# An antibody Fv against a streptococcal RelE/ParE family toxin

A charged protein surface poses a chemical problem for any binder: its side chains are already well served by water, and each one that is buried needs a suitable partner in exchange. The site studied here, on a type II toxin-antitoxin system RelE/ParE family toxin from Streptococcus, mixed acidic and basic residues with a few hydrophobic ones. All structures and effects on binding were computed rather than measured.

Target sequence: MDRYKVELAPEVFEQIQSIKNYITVVLQSLVNADRTVERIFDDLERLELFPERGFDADEKVGVQLSKHVKSRGISISKGSYLAFYTIKEDEKLVYVTHLVSSKSDYASLFKL

Starting Fv: VH: EVQLVESGGGLVKPGGSLKLSCAASGFTFSSYKMSWVRQTPEKRLEWVAMITSQFGITYYPDSVKGRFTISRDNAKNTLYLQMSSLRSEDTAMYYCARFDSDIGFDYWGQGTLVTVSS VL: DIQMTQSPASQSASLGESVTITCLASQTIDNKLAWYQQKPGKSPQLLIYAASSLFDGVPSRFSGSGSGTKFSFKISSLQAEDFVSYYCQQYDSSRLTFGGGTKLEIK

Folding the sequences together gives this model.
């Protein structure tokens, strides 16, 4: 069974911090913020196995998210977010490029 | 077969330090979360540290945070627990355990005893 | 942190009977609940995960149920080797917590 190294773009770390801050400050729940961040990292780490199982992210968004490779996507944190990633098969590398709220108009962010 | 073998336990005075090791074999060590769990003389089980597989994120309960440091060396298939500022309430059997977010602690070592006493 | 309240702390039963042990979580943990068996002088061993799934090699006389905050663990047709200690544990969060344990004693 092939195992992949999983890496996160800097922007993904920033989004995770932003999610944590929102839940901590606006929703006033440090416990739920910690649990949500933990689930996000856990779900992202699971991409080490069967990363091809993700949906076609370019199709879902309506544009090609990466110029050289097809982007895939998964639902994470009980469906609250979507993560988009690419697979470099020759390096056995999964690179997570985006993390967005599943309820946001994320498709409009990329269609310009 | 999955094997986890702890070492480094012993008798230490309060305020002292001790480093535990756990040798892992029979699985792809770098792909699993690893943890230390202790059992007190009163037979309570207490989680004391977790380290994730890919991102190396560490978690601790408040009772040990700032005093214990979990680390891993994936090239050597070894998990560590650096303990400092030890207290009598840290006396326990310390288990190395493999963790899976879907399953929990699926495999445990046999433990190493840490006794903190004057 | 999520507190796990396990009851009873001890229970007596006879061979062939059934027993039920409960755990209450202080907040929802969905189905992220495990049950462990610990024989004297040995490390804990996983029996049940995801509240109700049998771990590999575990006899079918062990079962679990529940979700959210209330969970049950049942042993049907007690065998002599079953009179040991049992612990529940939540893993919905990396700040893992265990129940206080239940010692099962032969009547």
């Amino acid at each position: 069974m092939d195992r992949y190294k999983v890496e996160l773009a800097p922007e993904v770390f920033e989004q995770i911090q932003s999610i944590k801050n929102y839940i901590t400050v606006v929703l006033q729940s440090l416990v739920n913020a910690d649990r949500t961040v933990e689930r996000i990292f856990d779900d992202l780490e699971r991409l080490e196995l069967f990363p091809e199982r993700g949906f076609d992210a370019d199709e879902k968004v309506g544009v090609q998210l990466s110029k050289h490779v097809k982007s895939r996507g998964i639902s994470i944190s009980k469906g609250s977010y979507l993560a988009f990633y690419t697979i470099k098969e020759d390096e056995k590398l999964v690179y997570v490029t985006h993390l967005v709220s599943s309820k946001s108009d994320y498709a409009s962010l990329f269609k310009l | 077969e999955v094997q986890l073998v702890e070492s480094g336990g012993g008798l230490v005075k309060p305020g002292g330090s001790l480093k535990l090791s756990c040798a892992a074999s029979g699985f792809t060590f770098s792909s699993y979360k690893m943890s230390w769990v202790r059992q007190t003389p009163e037979k309570r089980l207490e989680w004391v540290a977790m380290i994730t597989s890919q991102f190396g994120i560490t978690y601790y309960p408040d009772s040990v945070k700032g005093r214990f440091t979990i680390s891993r060396d994936n090239a050597k298939n070894t998990l560590y627990l650096q303990m400092s500022s030890l207290r009598s309430e840290d006396t326990a059997m310390y288990y190395c355990a493999r963790f899976d977010s879907d399953i929990g602690f699926d495999y445990w070592g046999q433990g190493t005893l840490v006794t903190v006493s004057s | 942190d999520i507190q796990m309240t396990q009851s009873p702390a001890s229970q007596s039963a006879s061979l062939g009977e059934s027993v039920t042990i409960t755990c209450l979580a202080s907040q929802t943990i969905d189905n992220k609940l495990a049950w462990y068996q610990q024989k004297p002088g040995k490390s804990p061993q996983l029996l049940i995960y995801a509240a109700s799934s049998l771990f590999d090699g575990v006899p079918s006389r062990f079962s679990g149920s529940g979700s959210g905050t209330k969970f049950s663990f049942k042993i049907s047709s007690l065998q002599a080797e079953d009179f040991v200690s049992y612990y529940c544990q939540q893993y919905d969060s990396s700040r893992l917590t265990f129940g206080g344990g239940t010692k099962l004693e032969i009547k």

Binder residues are marked HC (heavy chain) or LC (light chain), and unmarked residues belong to the target. Numbering is sequential along each chain.

The target's helical face presented R35, E38, R39, D42, E45, R46 and E48 alongside F41 and L44. V6 and L8 lay on a strand, and R3, Y4 and K78 in loops. In the starting model, CDR-H2 covered the hydrophobic residues, while HC K33 paired with D42, HC D102 with R46, LC D30 with K78 and LC D92 with R35. Each step edited the best design so far, termed the parent sequence, and was compared with it.

## 1. HC F55R

HC F55R ranked far worse than the parent sequence. The CDR-H2 phenylalanine had rested against V6, L8, F41, L44 and E45, with a backbone hydrogen bond to E45. The variant could not be placed reliably, so its contacts were unknown. Burying a charged guanidinium group in this largely hydrophobic patch was probably costly.

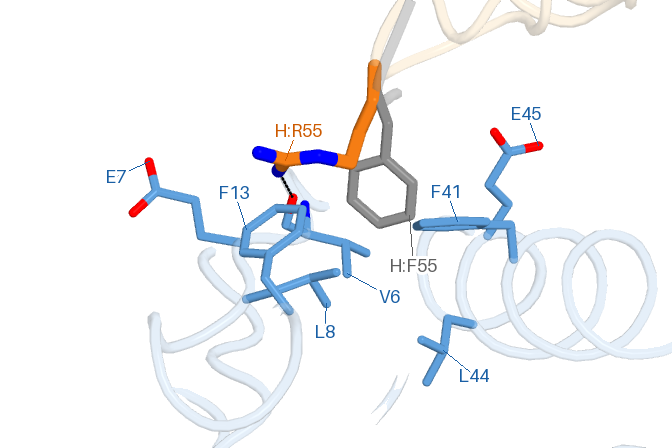
HC F55R near V6, L8, F41, L44 and E45, with the old side chain gray, the new one orange and target residues blue. In every panel, a dashed line is a polar contact in that particular model; only those that persist from model to model count as bonds in the text.

## 2. HC S31N

With HC S31N, predicted binding was weaker. The serine, in CDR-H1, had lain against R3 and hydrogen-bonded to both R3 and E48. Asparagine can also form hydrogen bonds, but its larger amide may have fitted poorly here; the modelled pose was too uncertain to tell.

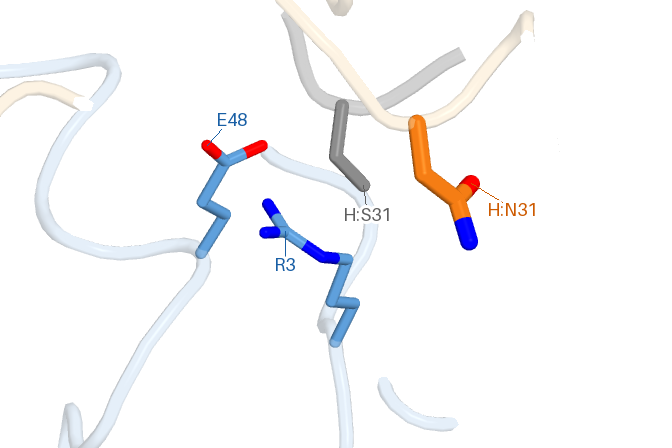
HC S31N beside R3 and E48.

## 3. HC S31P

HC S31P left the ranking about level, and the parent sequence was retained. Proline only grazed R3 and E48, giving up the serine's hydrogen bonds. HC T28 also lost its packing on R3, and HC Q54 its packing on E45, while LC K32 no longer sat close to the like-charged R46. Either the serine's bonds contributed little, or relief of that repulsion offset the losses.

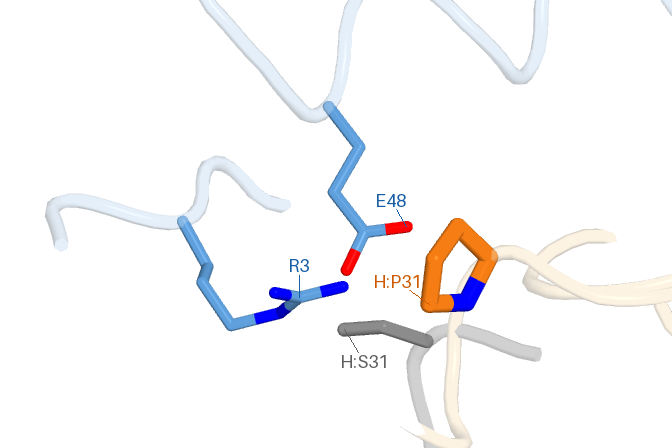
HC S31P with R3 and E48.

## 4. LC S93N

LC S93N ranked about the same and was not adopted. This CDR-L3 serine had only brushed R35 and E38, and asparagine made no persistent contact with the target. Exchanging neutral polar residues at the rim of the interface apparently mattered little.

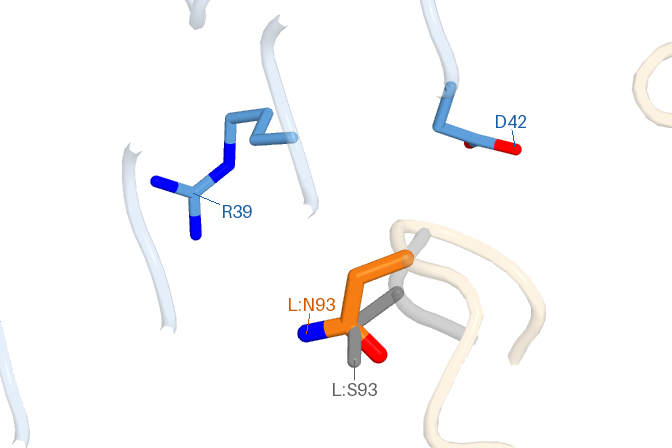
LC S93N near R39 and D42, with the old binder overlaid on the new pose.

## 5. LC D92M

The LC D92M variant was predicted to bind far worse. The edit replaced the CDR-L3 carboxylate that had formed a salt bridge with R35 by an uncharged, hydrophobic side chain. No dependable pose emerged, but the result suggested that this basic part of the target needed a counter-charge.

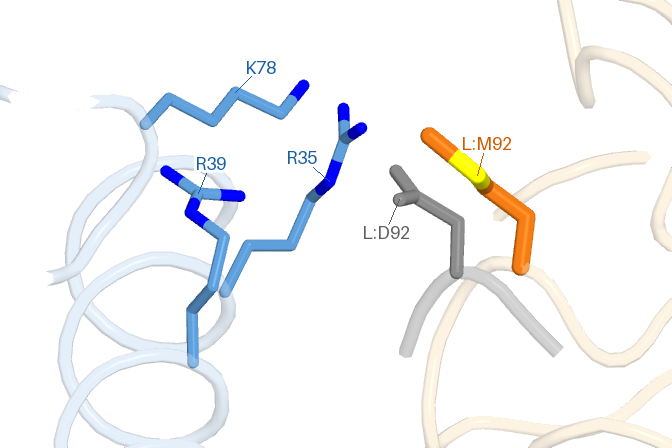
LC D92M with R35, R39 and K78.

## 6. HC Q54S

HC Q54S ranked higher and became the parent sequence. The CDR-H2 glutamine had hydrogen-bonded to the backbones of Y4 and V6 and to E48, packed against V6 and E45, and made a backbone hydrogen bond to E45.

Serine gave up the Y4 bond and the packing on E45, but kept the rest and added a backbone hydrogen bond to E48. HC S31 meanwhile lost its bond to E48. The shorter side chain may have let the loop settle more closely between strand and helix while still supplying a polar group.

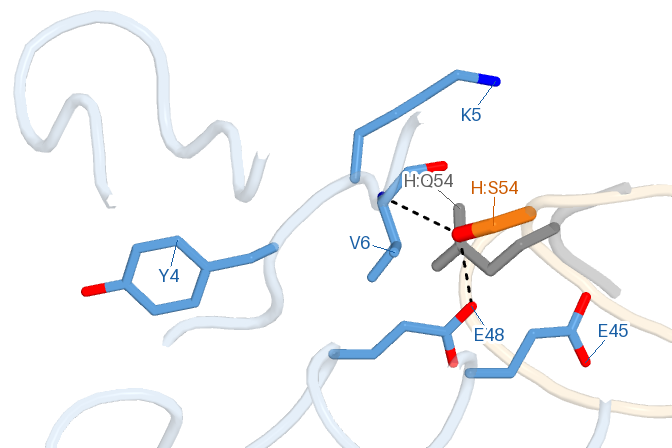
HC Q54S among Y4, K5, V6, E45 and E48.

## 7. HC S31N

On the new parent sequence, HC S31N again ranked lower. Serine now packed against R3 and made a backbone hydrogen bond to it, whereas asparagine kept only the packing. Since proline had shed hydrogen bonds without penalty, an awkward fit of the amide seemed a likelier cause than the lost bond alone.

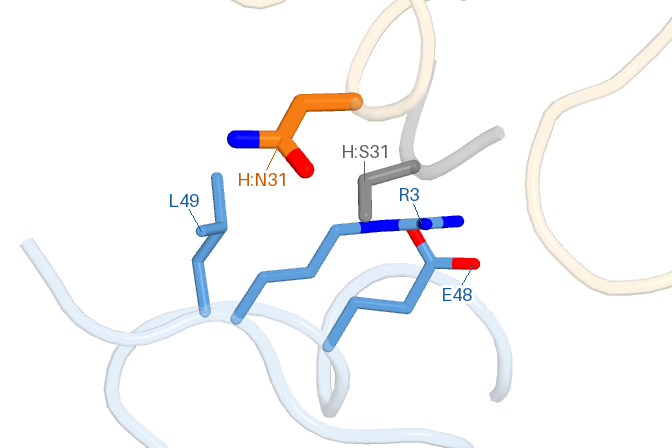
HC S31N near R3, E48 and L49.

## 8. LC S93E

Predicted binding was essentially unchanged by LC S93E, which was not carried forward. Glutamate turned a glancing contact with R35 into a salt bridge. An ion pair at an exposed edge may gain little more than it costs in lost hydration.

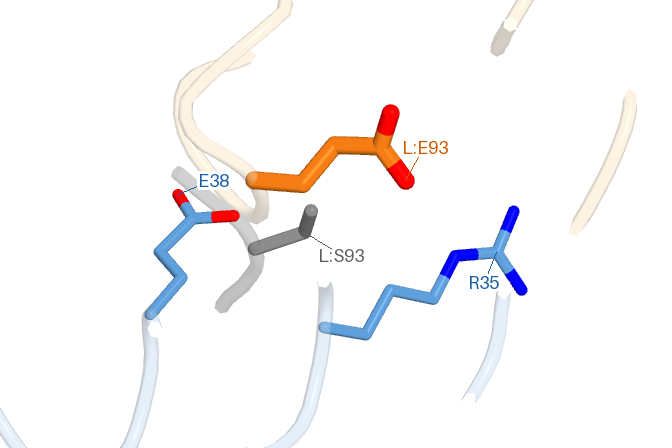
LC S93E with R35 and E38.

## 9. HC F55L

HC F55L ranked on a par with the parent sequence, so phenylalanine stayed. Leucine preserved the packing against V6, L8, F41 and E45 and the backbone hydrogen bond to E45, losing only L44. Set beside the arginine result, this implied that the patch required hydrophobic bulk but not necessarily an aromatic ring.

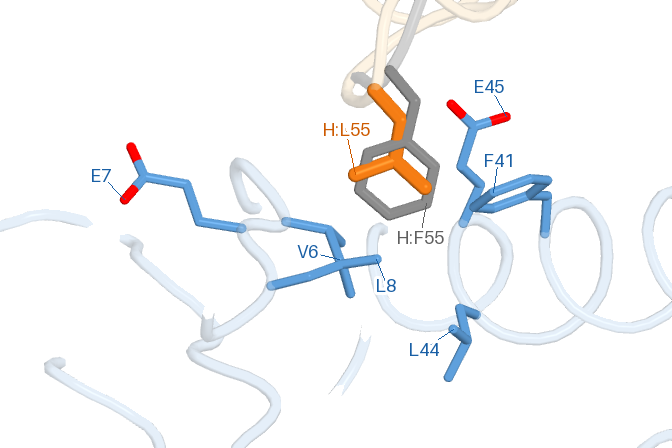
HC F55L against V6, L8, F41, L44 and E45.

## 10. LC S94L

LC S94L gave stronger predicted binding and was carried forward with HC Q54S. The CDR-L3 serine had packed against E38, whereas leucine lay against D42, and LC D92 gained a salt bridge with R39. Even an acidic residue offers some nonpolar surface, and leucine may have covered it while helping to position the neighbouring ion pair.

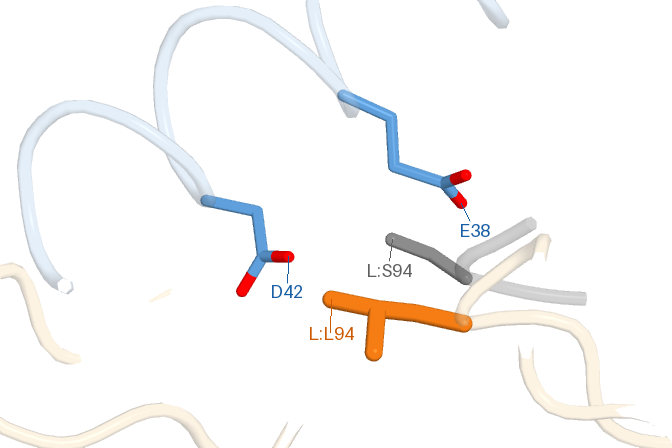
LC S94L beside E38 and D42.

## 11. HC S31D

HC S31D ranked far lower. Aspartate kept both the packing and the backbone hydrogen bond with R3, so the contacts did not explain the fall. It resembles asparagine in shape and may have shared its poor fit, with repulsion from nearby E48 as an added cost.

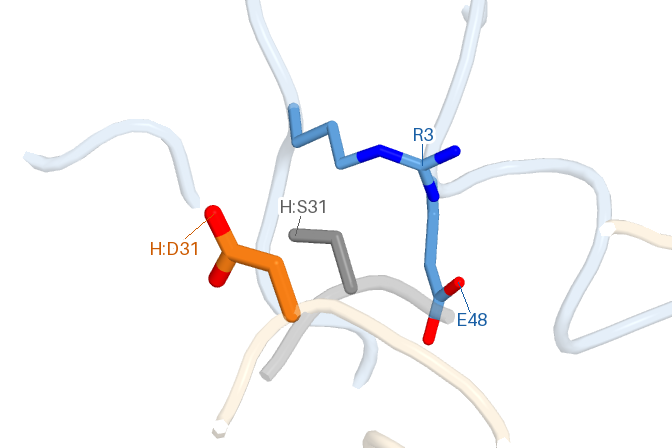
HC S31D with R3 and E48.

## 12. HC Y59N

Predicted binding was much weaker with HC Y59N. The CDR-H2 tyrosine had packed against E38, which asparagine scarcely reached, and HC S54 also lost its packing on V6. A short polar side chain probably left the helix less well covered and may have loosened the rest of the loop.

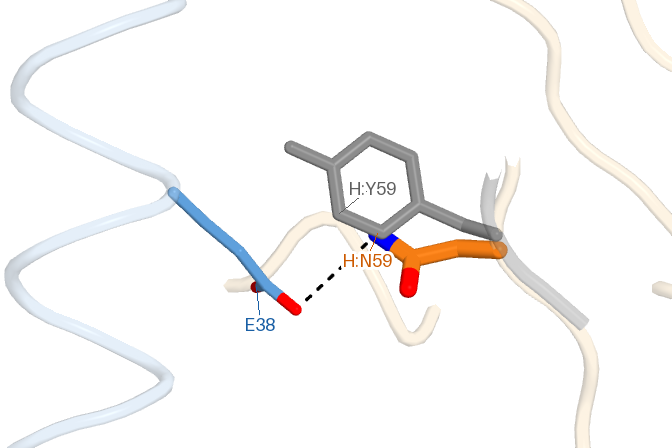
HC Y59N near E38.

## 13. LC S93E

Tried with LC L94 in place, LC S93E again made no appreciable difference to the ranking and was set aside. Where serine had grazed R35, glutamate this time paired with R39. HC T52 also gained packing on E45, and HC S101 on R46. Neither arginine had thus rewarded an extra charge at this position.

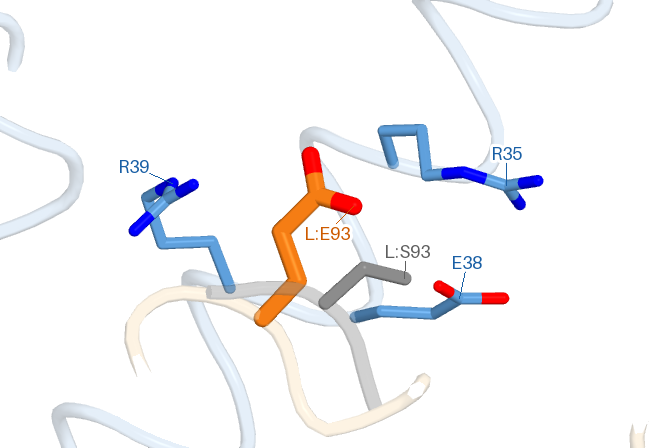
LC S93E with R35, E38 and R39.

## 14. HC Y59V

The HC Y59V variant was predicted to bind better and became the parent sequence. Valine packed against E38 as tyrosine had, so the contacts alone did not account for the gain. Given the asparagine result, the position seemed to favor nonpolar contact with the glutamate's methylene groups, which compact valine may have supplied more comfortably than a large ring.

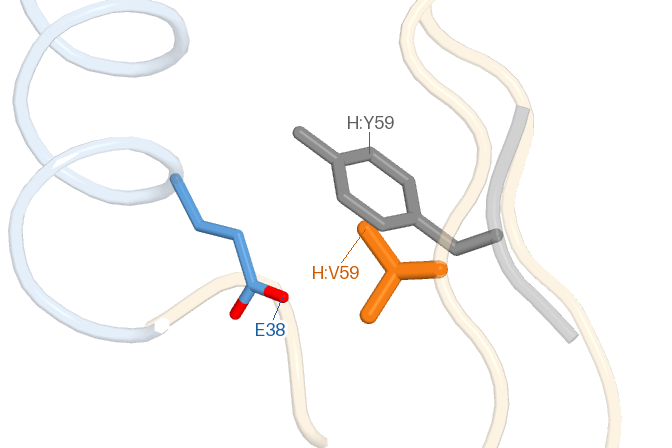
HC Y59V against E38.

## 15. LC L94Y

LC L94Y ranked far worse and was discarded. Leucine had packed against D42 alone; tyrosine packed against both E38 and D42, with a backbone hydrogen bond to the first and a hydrogen bond to the second. LC D92 also gained a salt bridge with R35.

However, HC V59 lost its packing on E38, and the salt bridges from HC D100 to R3 and from LC D1 to R35 disappeared. The bulky ring may have shifted the Fv on the target, gaining local contacts at the expense of others.

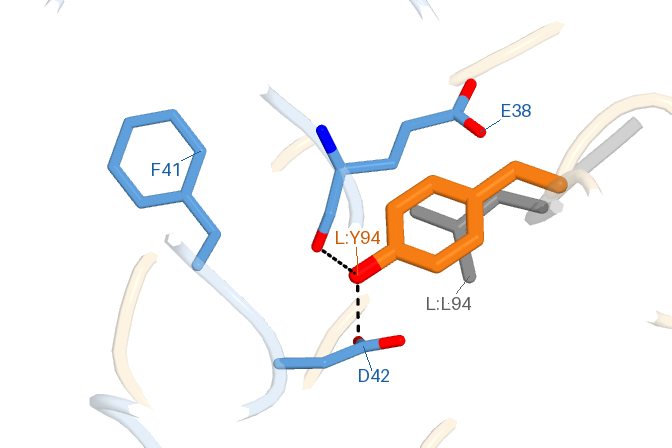
LC L94Y near E38, F41 and D42, with the old binder overlaid on the new pose.

## The resulting design and the demands of the site

The best design carried HC Q54S + HC Y59V + LC S94L. It ranked far better than the starting Fv, and its interface was predicted with confidence.

Final Fv: VH: EVQLVESGGGLVKPGGSLKLSCAASGFTFSSYKMSWVRQTPEKRLEWVAMITSSFGITVYPDSVKGRFTISRDNAKNTLYLQMSSLRSEDTAMYYCARFDSDIGFDYWGQGTLVTVSS VL: DIQMTQSPASQSASLGESVTITCLASQTIDNKLAWYQQKPGKSPQLLIYAASSLFDGVPSRFSGSGSGTKFSFKISSLQAEDFVSYYCQQYDSLRLTFGGGTKLEIK

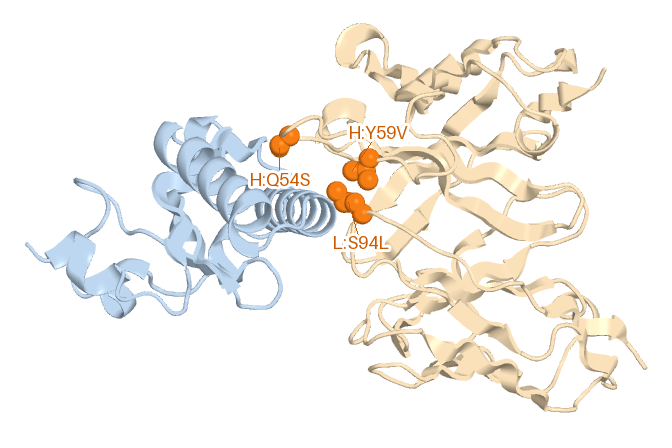
The final complex, with the target pale blue, the binder pale orange and the side chains that differ from the start as orange spheres.

The predictions favored a hydrophobic anchor at HC 55, phenylalanine or leucine, on the patch around V6, L8 and F41. Beside it, a small serine at HC 54 linked the V6 backbone with E45 and E48. Along the acidic stretch of helix, aliphatic residues of moderate size did best: valine at HC 59 against E38, and leucine at LC 94 against D42.

Around these, the predictions favored keeping the aspartate at LC 92, finally paired with R39 and K78. The final model also paired HC K33 with D42 and E45, HC D100 with R3 and HC D102 with R46, although these positions were never edited. HC 31 accepted serine or proline, and LC 93 was indifferent to the residues tried.

The choices that weakened predicted binding, and are best avoided, were arginine in the hydrophobic patch, methionine in place of the LC 92 carboxylate, asparagine or aspartate at HC 31, asparagine at HC 59 and a bulky tyrosine at LC 94.